The target is a bacterial protein containing a CheX-like domain, a fold named for a chemotaxis phosphatase. Its binding site is mostly helical and edged by loops, mixing methionines and leucines with charged and polar side chains.

Target sequence: MGNVKEILAESIFEVFERMFFIFLEPGGQAPVHDYEAAIRFDGPRRGTIRILFTRPVARLMVRNMLGLDNGAVTEQQVADCVKEAANMVSGNFLVHLDASKKFTMSLPEFSARPSPPQAGPGDALLFDFDCEAGKMRVVLEMQA

Starting binder, a 112-residue nanobody: EVQLVESGGGLVQAGGSLRLSCVASGIDISNHPMAWYRQPPGNERDWVATILTYATFYADSVKGRFTVSRDNAKNTLYLQMNSLEPEDTATYYCWDQFERIWGQGTLVTVSS

Modelled complex:
């Protein structure tokens, strides 16, 4: 059994490497993130996963997902691709967290003006990542 | 054994239509980003269309003529191709973005 932090980190690395060809490494906090995708989940545990992206990372995700070497990247493509990333990270995480598969997940929600994560009571995990294109953050808030 | 198997290719006259299928076995593709690519004779493999959980995307050259879809009960990805042009001649490949696997390809030839 791995701890929650380790399971989530592995899910983030796997999804970003396999789907987006983006190799993440631990990094520093970005001063501003440009986009957020969020998913709520319920079942054996309840929580929220938020993934925050700088613009260059989100644009690279679109190009790699859609095979666009020279094509323009639209804001709608960004919204759809970052929501898909949240869906895949959350699904992969929850399956490995509890193999019973009794979790339900919300539809992913997109924001072009994300609020910073707030320090709060309870179990919150924050990950900051670098990649060649820029910075990314993942926030897990989970209730007991 | 995990595989993607395309079918439905063939010879068709310009202006005609074809529907390609890609049947997955050994994996469940219901929530995977899936795509169609094509490789014209003597050329590189080009992106055609992608289907996500909540969205679809198309290369400019096929937009309005091609439609990607899936049937989760049949574990199958489709590409409906209408108003075909000779420039659509290629081997068409199914791609599972998450598993990073290709199908074997199915040849589409569009004659003038």

Numbering is sequential along each chain, not by an antibody scheme. All structures here are computer models, and all effects on binding are predicted from them rather than measured. Each mutant makes substitutions in the working design, the best binder so far.

## Mutant 1: F98->L + E99->I

In the binder's CDR3 loop, F98 lies against target E14, R18, M19 and M88, while E99 forms a salt bridge with R18. Applied to this binder, the pair is predicted to be detrimental to binding. L98 still reaches both methionines, but I99 only grazes R18. Reduced packing and the lost charge pair may both contribute.

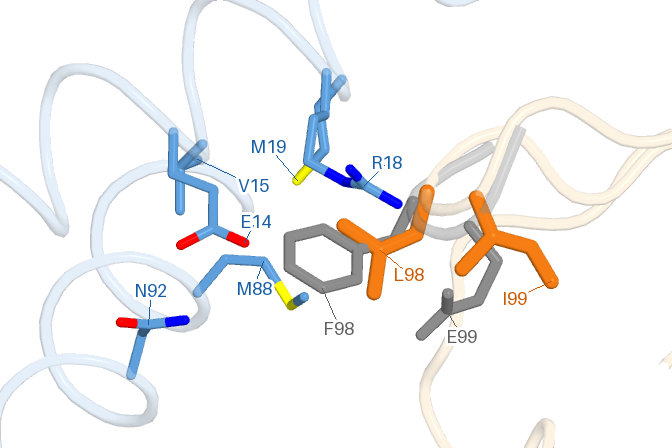
F98->L + E99->I near target R18, M19 and M88, with old side chains gray, new ones orange and target residues blue. Only one of the repeated predictions is pictured each time, with dashes for its possible hydrogen bonds; the description keeps to bonds found in a majority of the models.

## Mutant 2: R100->S

Binder R100 rests on target R18 and F21. Computationally, the serine mutant binds unfavorably compared with the working design. S100 makes no lasting contact, probably because it is too short.

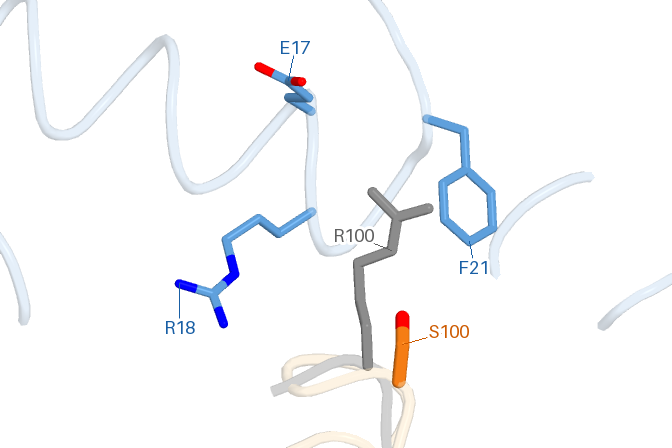
R100->S near target R18 and F21.

## Mutant 3: N31->T + R100->Y

N31 in CDR1 brushes target E84 and M88, while R100 meets target R18 and F21. In predicted binding, this pair makes the binder far inferior to the working design. No reliable pose emerges, so contacts cannot explain the loss.

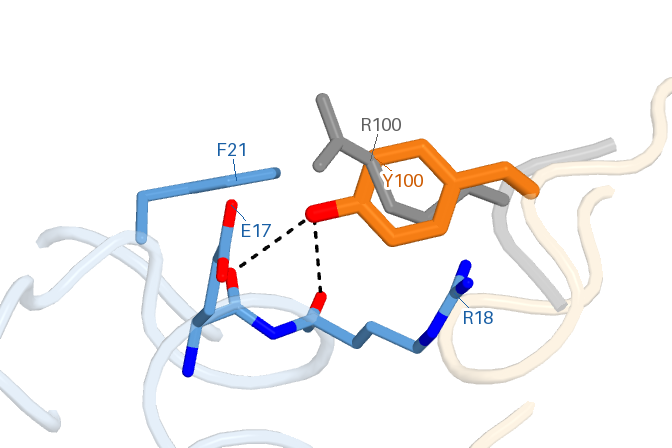
R100->Y near target R18 and F21.

## Mutant 4: L52->R + A55->R

In CDR2, L52 contacts target M65 and E84, and A55 contacts target D80. When both arginines are introduced, predicted binding declines sharply. The binder cannot be placed with confidence. Despite the nearby acids, there may be too little room for these long side chains.

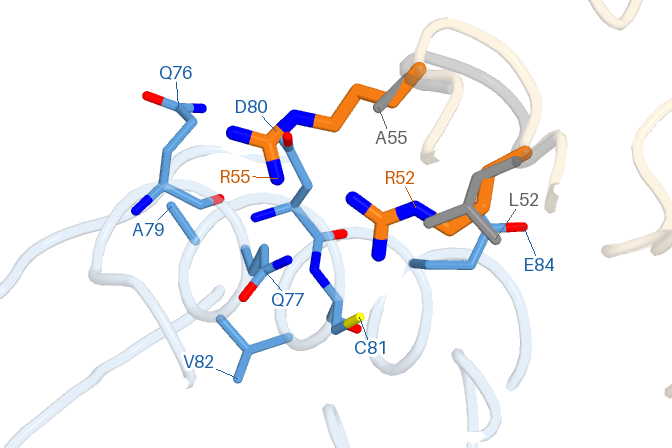
L52->R + A55->R laid onto the earlier pose, near target D80 and E84.

## Mutant 5: Y54->K + F57->T

Also in CDR2, Y54 sits on target loop residues L107 and P108, and F57 on target L66, Q77 and D80. Expected affinity after these substitutions is greatly reduced. The pose becomes uncertain, perhaps because two nonpolar contacts weaken together.

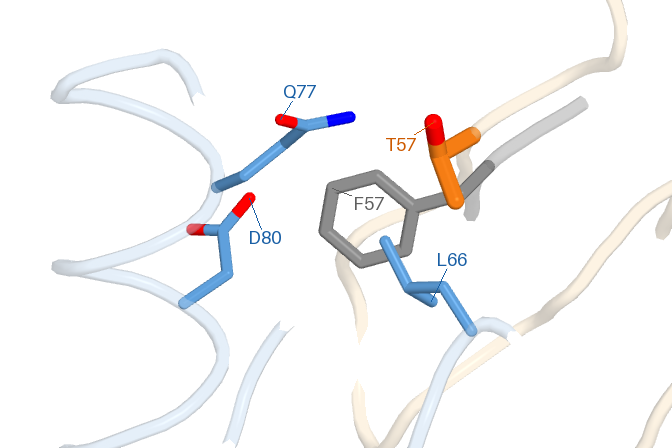
F57->T near target L66, Q77 and D80.

## Mutant 6: Y54->V

Here only Y54, the binder's contact with target L107 and P108, changes. With valine, modelled binding is down. V54 touches target D80 instead, suggesting that a short, branched side chain cannot reach the loop.

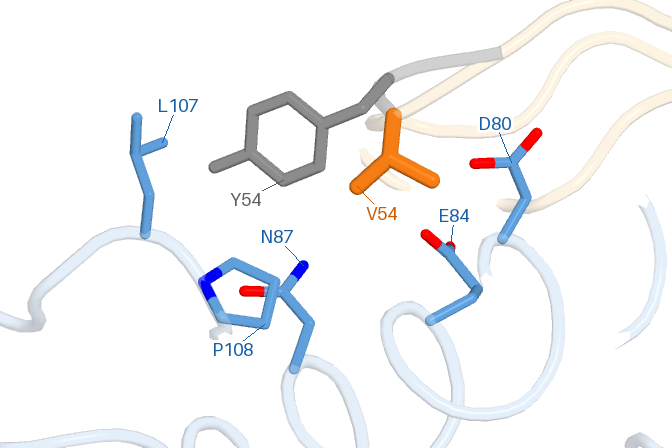
Y54->V near target D80, L107 and P108.

## Mutant 7: L52->W

Tryptophan replaces the leucine lying against target M65 and E84. This substitution is predicted to be highly detrimental. No dependable pose is found, and the likely cause is excess bulk in a snug position.

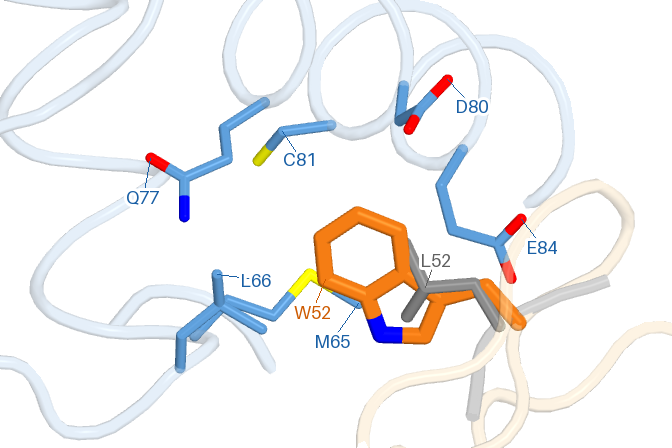
L52->W near target M65 and E84.

## Mutant 8: F57->A + E99->Q

F57 covers target L66, Q77 and D80, and E99 pairs with target R18. Computationally, this mutant binds very unfavorably compared with the working design. Its placement is unresolved. Removing the ring, the charge or both could be responsible.

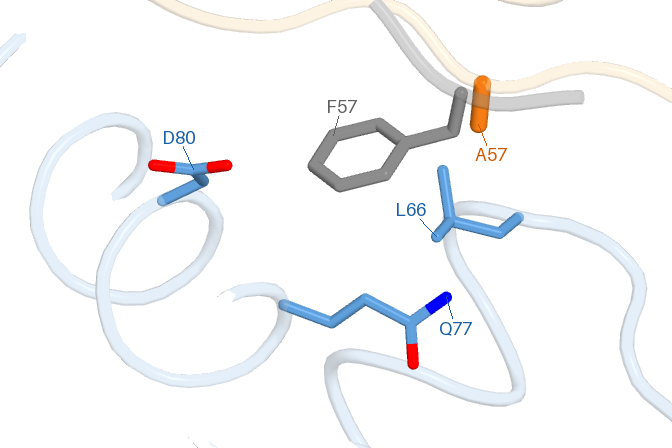
F57->A near target L66, Q77 and D80.

## Mutant 9: Y54->M

Methionine replaces the ring resting on target L107 and P108. In predicted binding, the mutant is on par with the working design, and it is not kept. M54 touches target E84, N87 and P108, with a backbone hydrogen bond to E84, although binder F98 loses its bond to target R18. Unlike valine, methionine seems long enough to reach the loop.

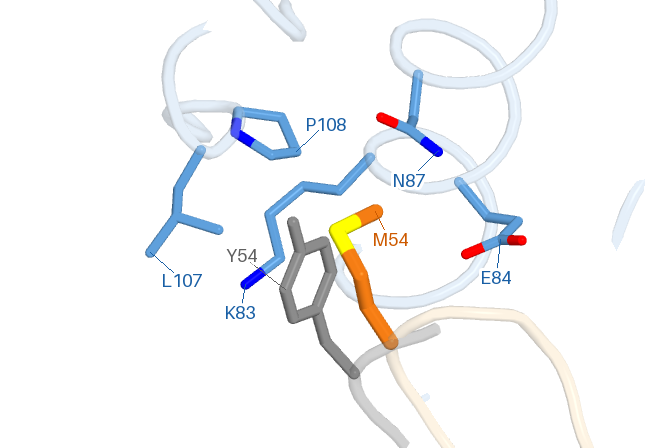
Y54->M near target E84, N87 and P108.

## Mutant 10: Y54->G + Q97->G

Y54 contacts target L107 and P108. Q97 in CDR3 touches target M19 and M65 and hydrogen-bonds to the M19 backbone. When both become glycine, computed binding declines steeply. No convincing pose remains, plausibly because glycine removes contacts and loosens both loops.

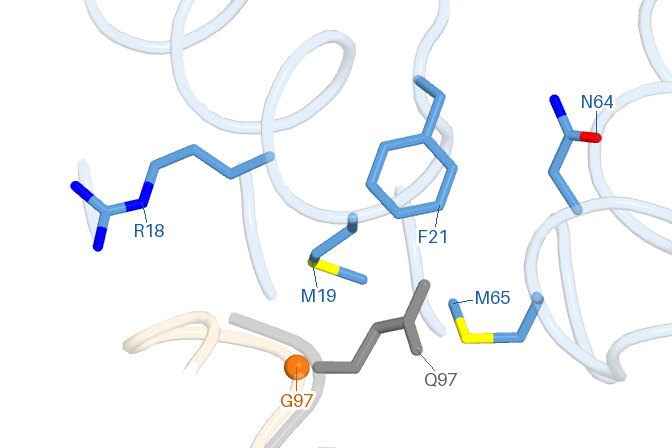
Q97->G laid onto the earlier pose, near target M19 and M65.

## Mutant 11: T53->Y + Q97->M

T53 hydrogen-bonds to target E84 through both backbone and side chain, while Q97 bonds to target M19. Predicted affinity after this pair is much reduced. The model settles on no clear pose. Tyrosine may crowd E84, but the two effects cannot be separated.

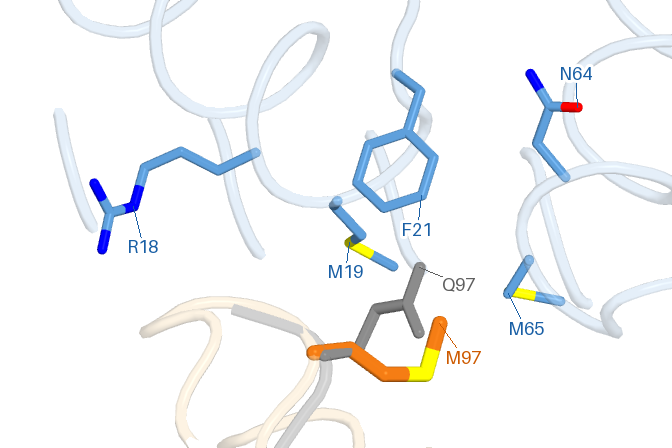
Q97->M near target M19 and M65.

## Mutant 12: Q97->S + E99->A

Q97 and E99 hold target M19 and R18, respectively. With both shortened, modelled binding is far down. The binder shifts: S97 makes a backbone hydrogen bond to target N92, A99 skims target H96, and binder F98 slips off R18 and M19. The original pair probably helps seat CDR3.

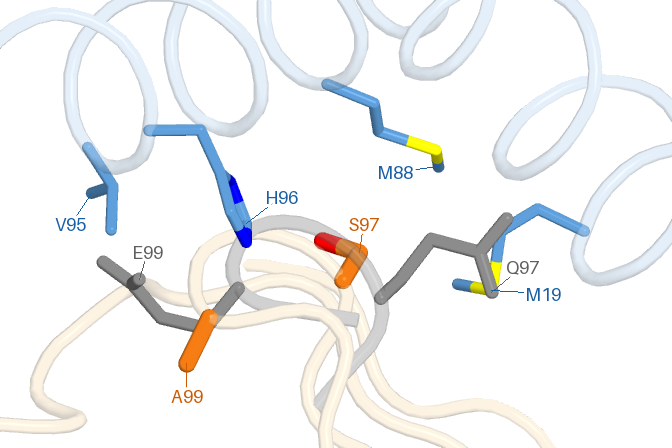
Q97->S + E99->A near target M19, M88 and H96, with the old binder laid onto the new pose.

## Mutant 13: T53->H + F98->Y

T53 bonds to target E84, and F98 nestles among target E14, R18, M19 and M88. Together, these substitutions are predicted to be beneficial, and the mutant becomes the working design. H53 keeps the E84 bonds and adds one to target N87. Y98 stays against the methionines, touches target V15 and hydrogen-bonds to target E14 and N92. Both appear to preserve an existing role while adding polar partners, though neither is tested alone.

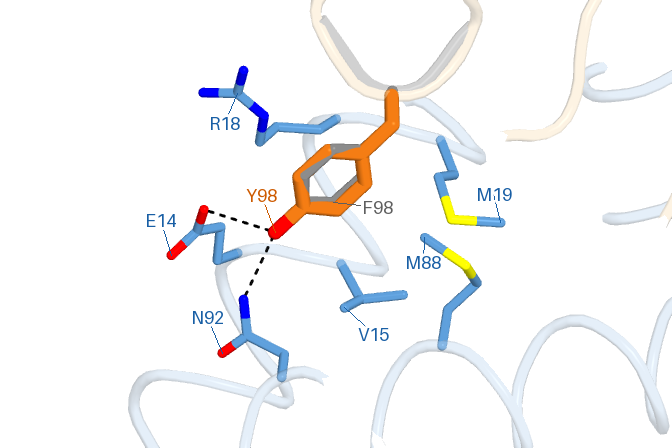
F98->Y near target E14, M19, M88 and N92.

## Mutant 14: Q97->V + Y98->F

Q97 bonds to the backbone of target M19, and Y98 to target E14 and N92. Computationally, this mutant binds comparably to the working design, which stays unchanged. Those hydrogen bonds vanish, but V97 still touches M19 and F98 remains well packed. The bonds may be dispensable, or the two substitutions may offset each other.

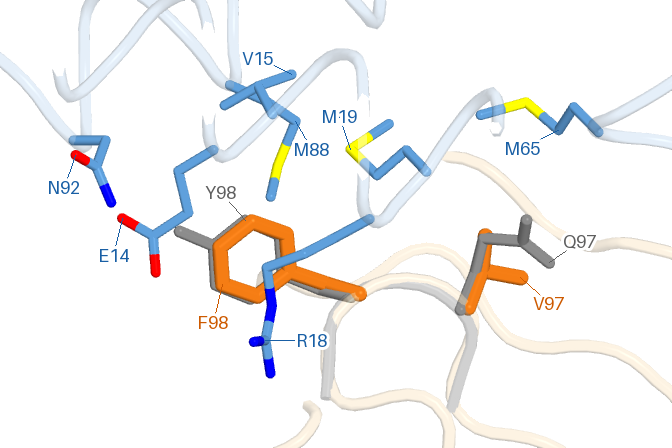
Q97->V + Y98->F near target E14, M19 and N92.

## Mutant 15: Y54->D + Q97->E

Y54 leans on target L107 and P108, and Q97 on target M19 and M65. These acids are expected to make the binder far inferior to the working design. No trustworthy pose results. Negative charges presumably suit neither these nonpolar patches nor the nearby target E84.

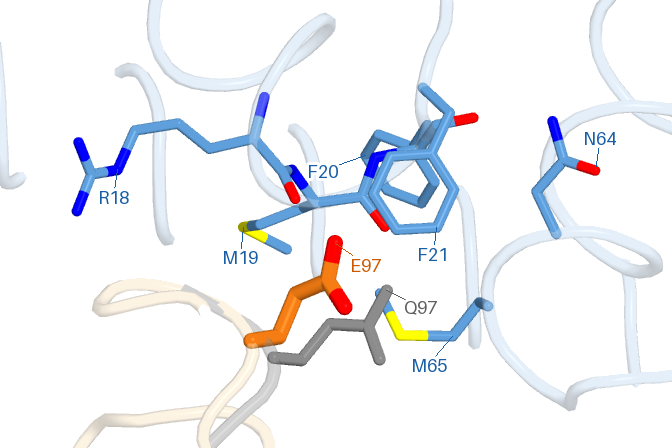
Q97->E laid onto the earlier pose, near target M19, F21 and M65.

## Mutant 16: Y54->F + Q97->V

The same residues change, Y54 beside target L107 and P108 and Q97 beside target M19 and M65. When this pair is introduced, predicted binding improves, and both substitutions join the working design. F54 keeps the loop contacts and adds target N87, while V97 rests on M19. Binder R100 gains a hydrogen bond to the backbone of target R18, though H53 loses its bond to N87. Less polar side chains probably suit these patches, but the credit cannot be divided.

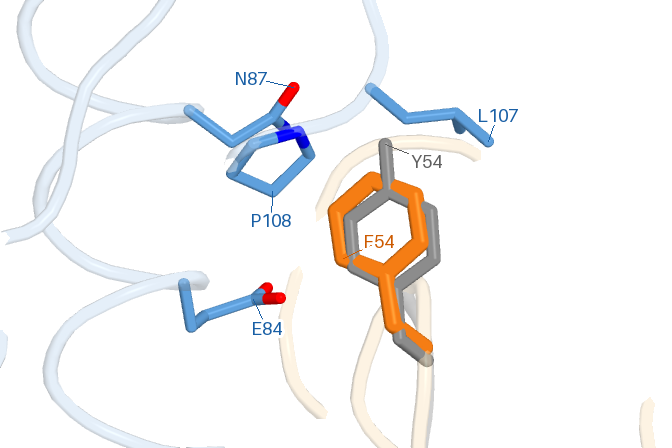
Y54->F near target N87, L107 and P108.

## Mutant 17: F57->L

F57 spans target L66, Q77 and D80. Predicted affinity with leucine is greatly improved, and the substitution is kept. L57 retains L66 and D80 but leaves Q77. In the binder framework, Y37 gains a hydrogen bond to the L66 backbone, while E44 comes near the like-charged target D69. The smaller side chain may let the framework settle closer, outweighing that repulsion.

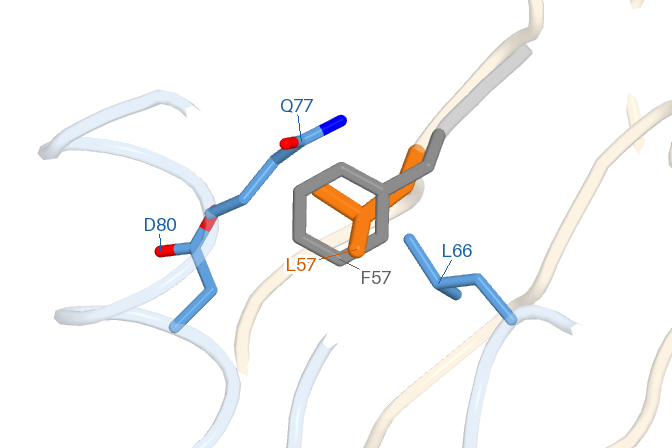
F57->L near target L66, Q77 and D80.

## What this target wants

The best design overall carries T53->H + Y54->F + F57->L + Q97->V + F98->Y and is predicted to bind far better than the starting nanobody.

Final sequence: EVQLVESGGGLVQAGGSLRLSCVASGIDISNHPMAWYRQPPGNERDWVATILHFATLYADSVKGRFTVSRDNAKNTLYLQMNSLEPEDTATYYCWDVYERIWGQGTLVTVSS

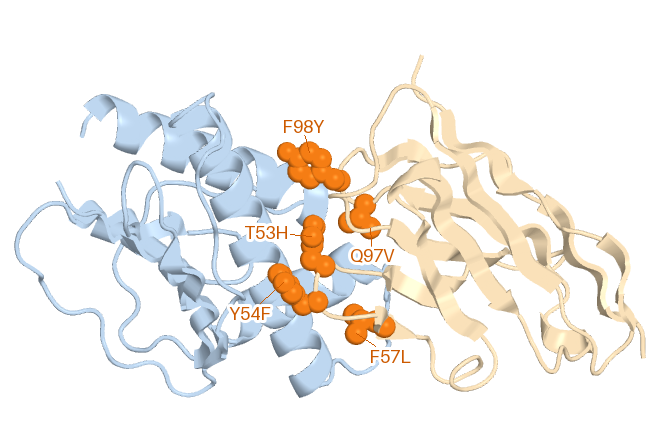
The final complex, with the target pale blue, the binder pale orange and side chains that differ from the start as orange spheres.

The predictions favor an interface carried by CDR2 and CDR3, supported by framework Y37, W47 and T50 around target L66. In CDR2, they favor leucine at 52 against target M65, a hydrogen-bonding histidine at 53 for target E84, a hydrophobic side chain at 54 long enough to reach target P108, and leucine over phenylalanine at 57.

In CDR3, valine or glutamine at 97 can cover target M19, and an aromatic ring at 98 suits target M19 and M88. Binder E99 and R100 are best retained beside target R18.

The predictions disfavor extra bulk at 52 and short side chains at 54 or 100. On the weaker evidence of paired substitutions, they also argue against charge or glycine at 54 and 97, and against removing the acid at 99.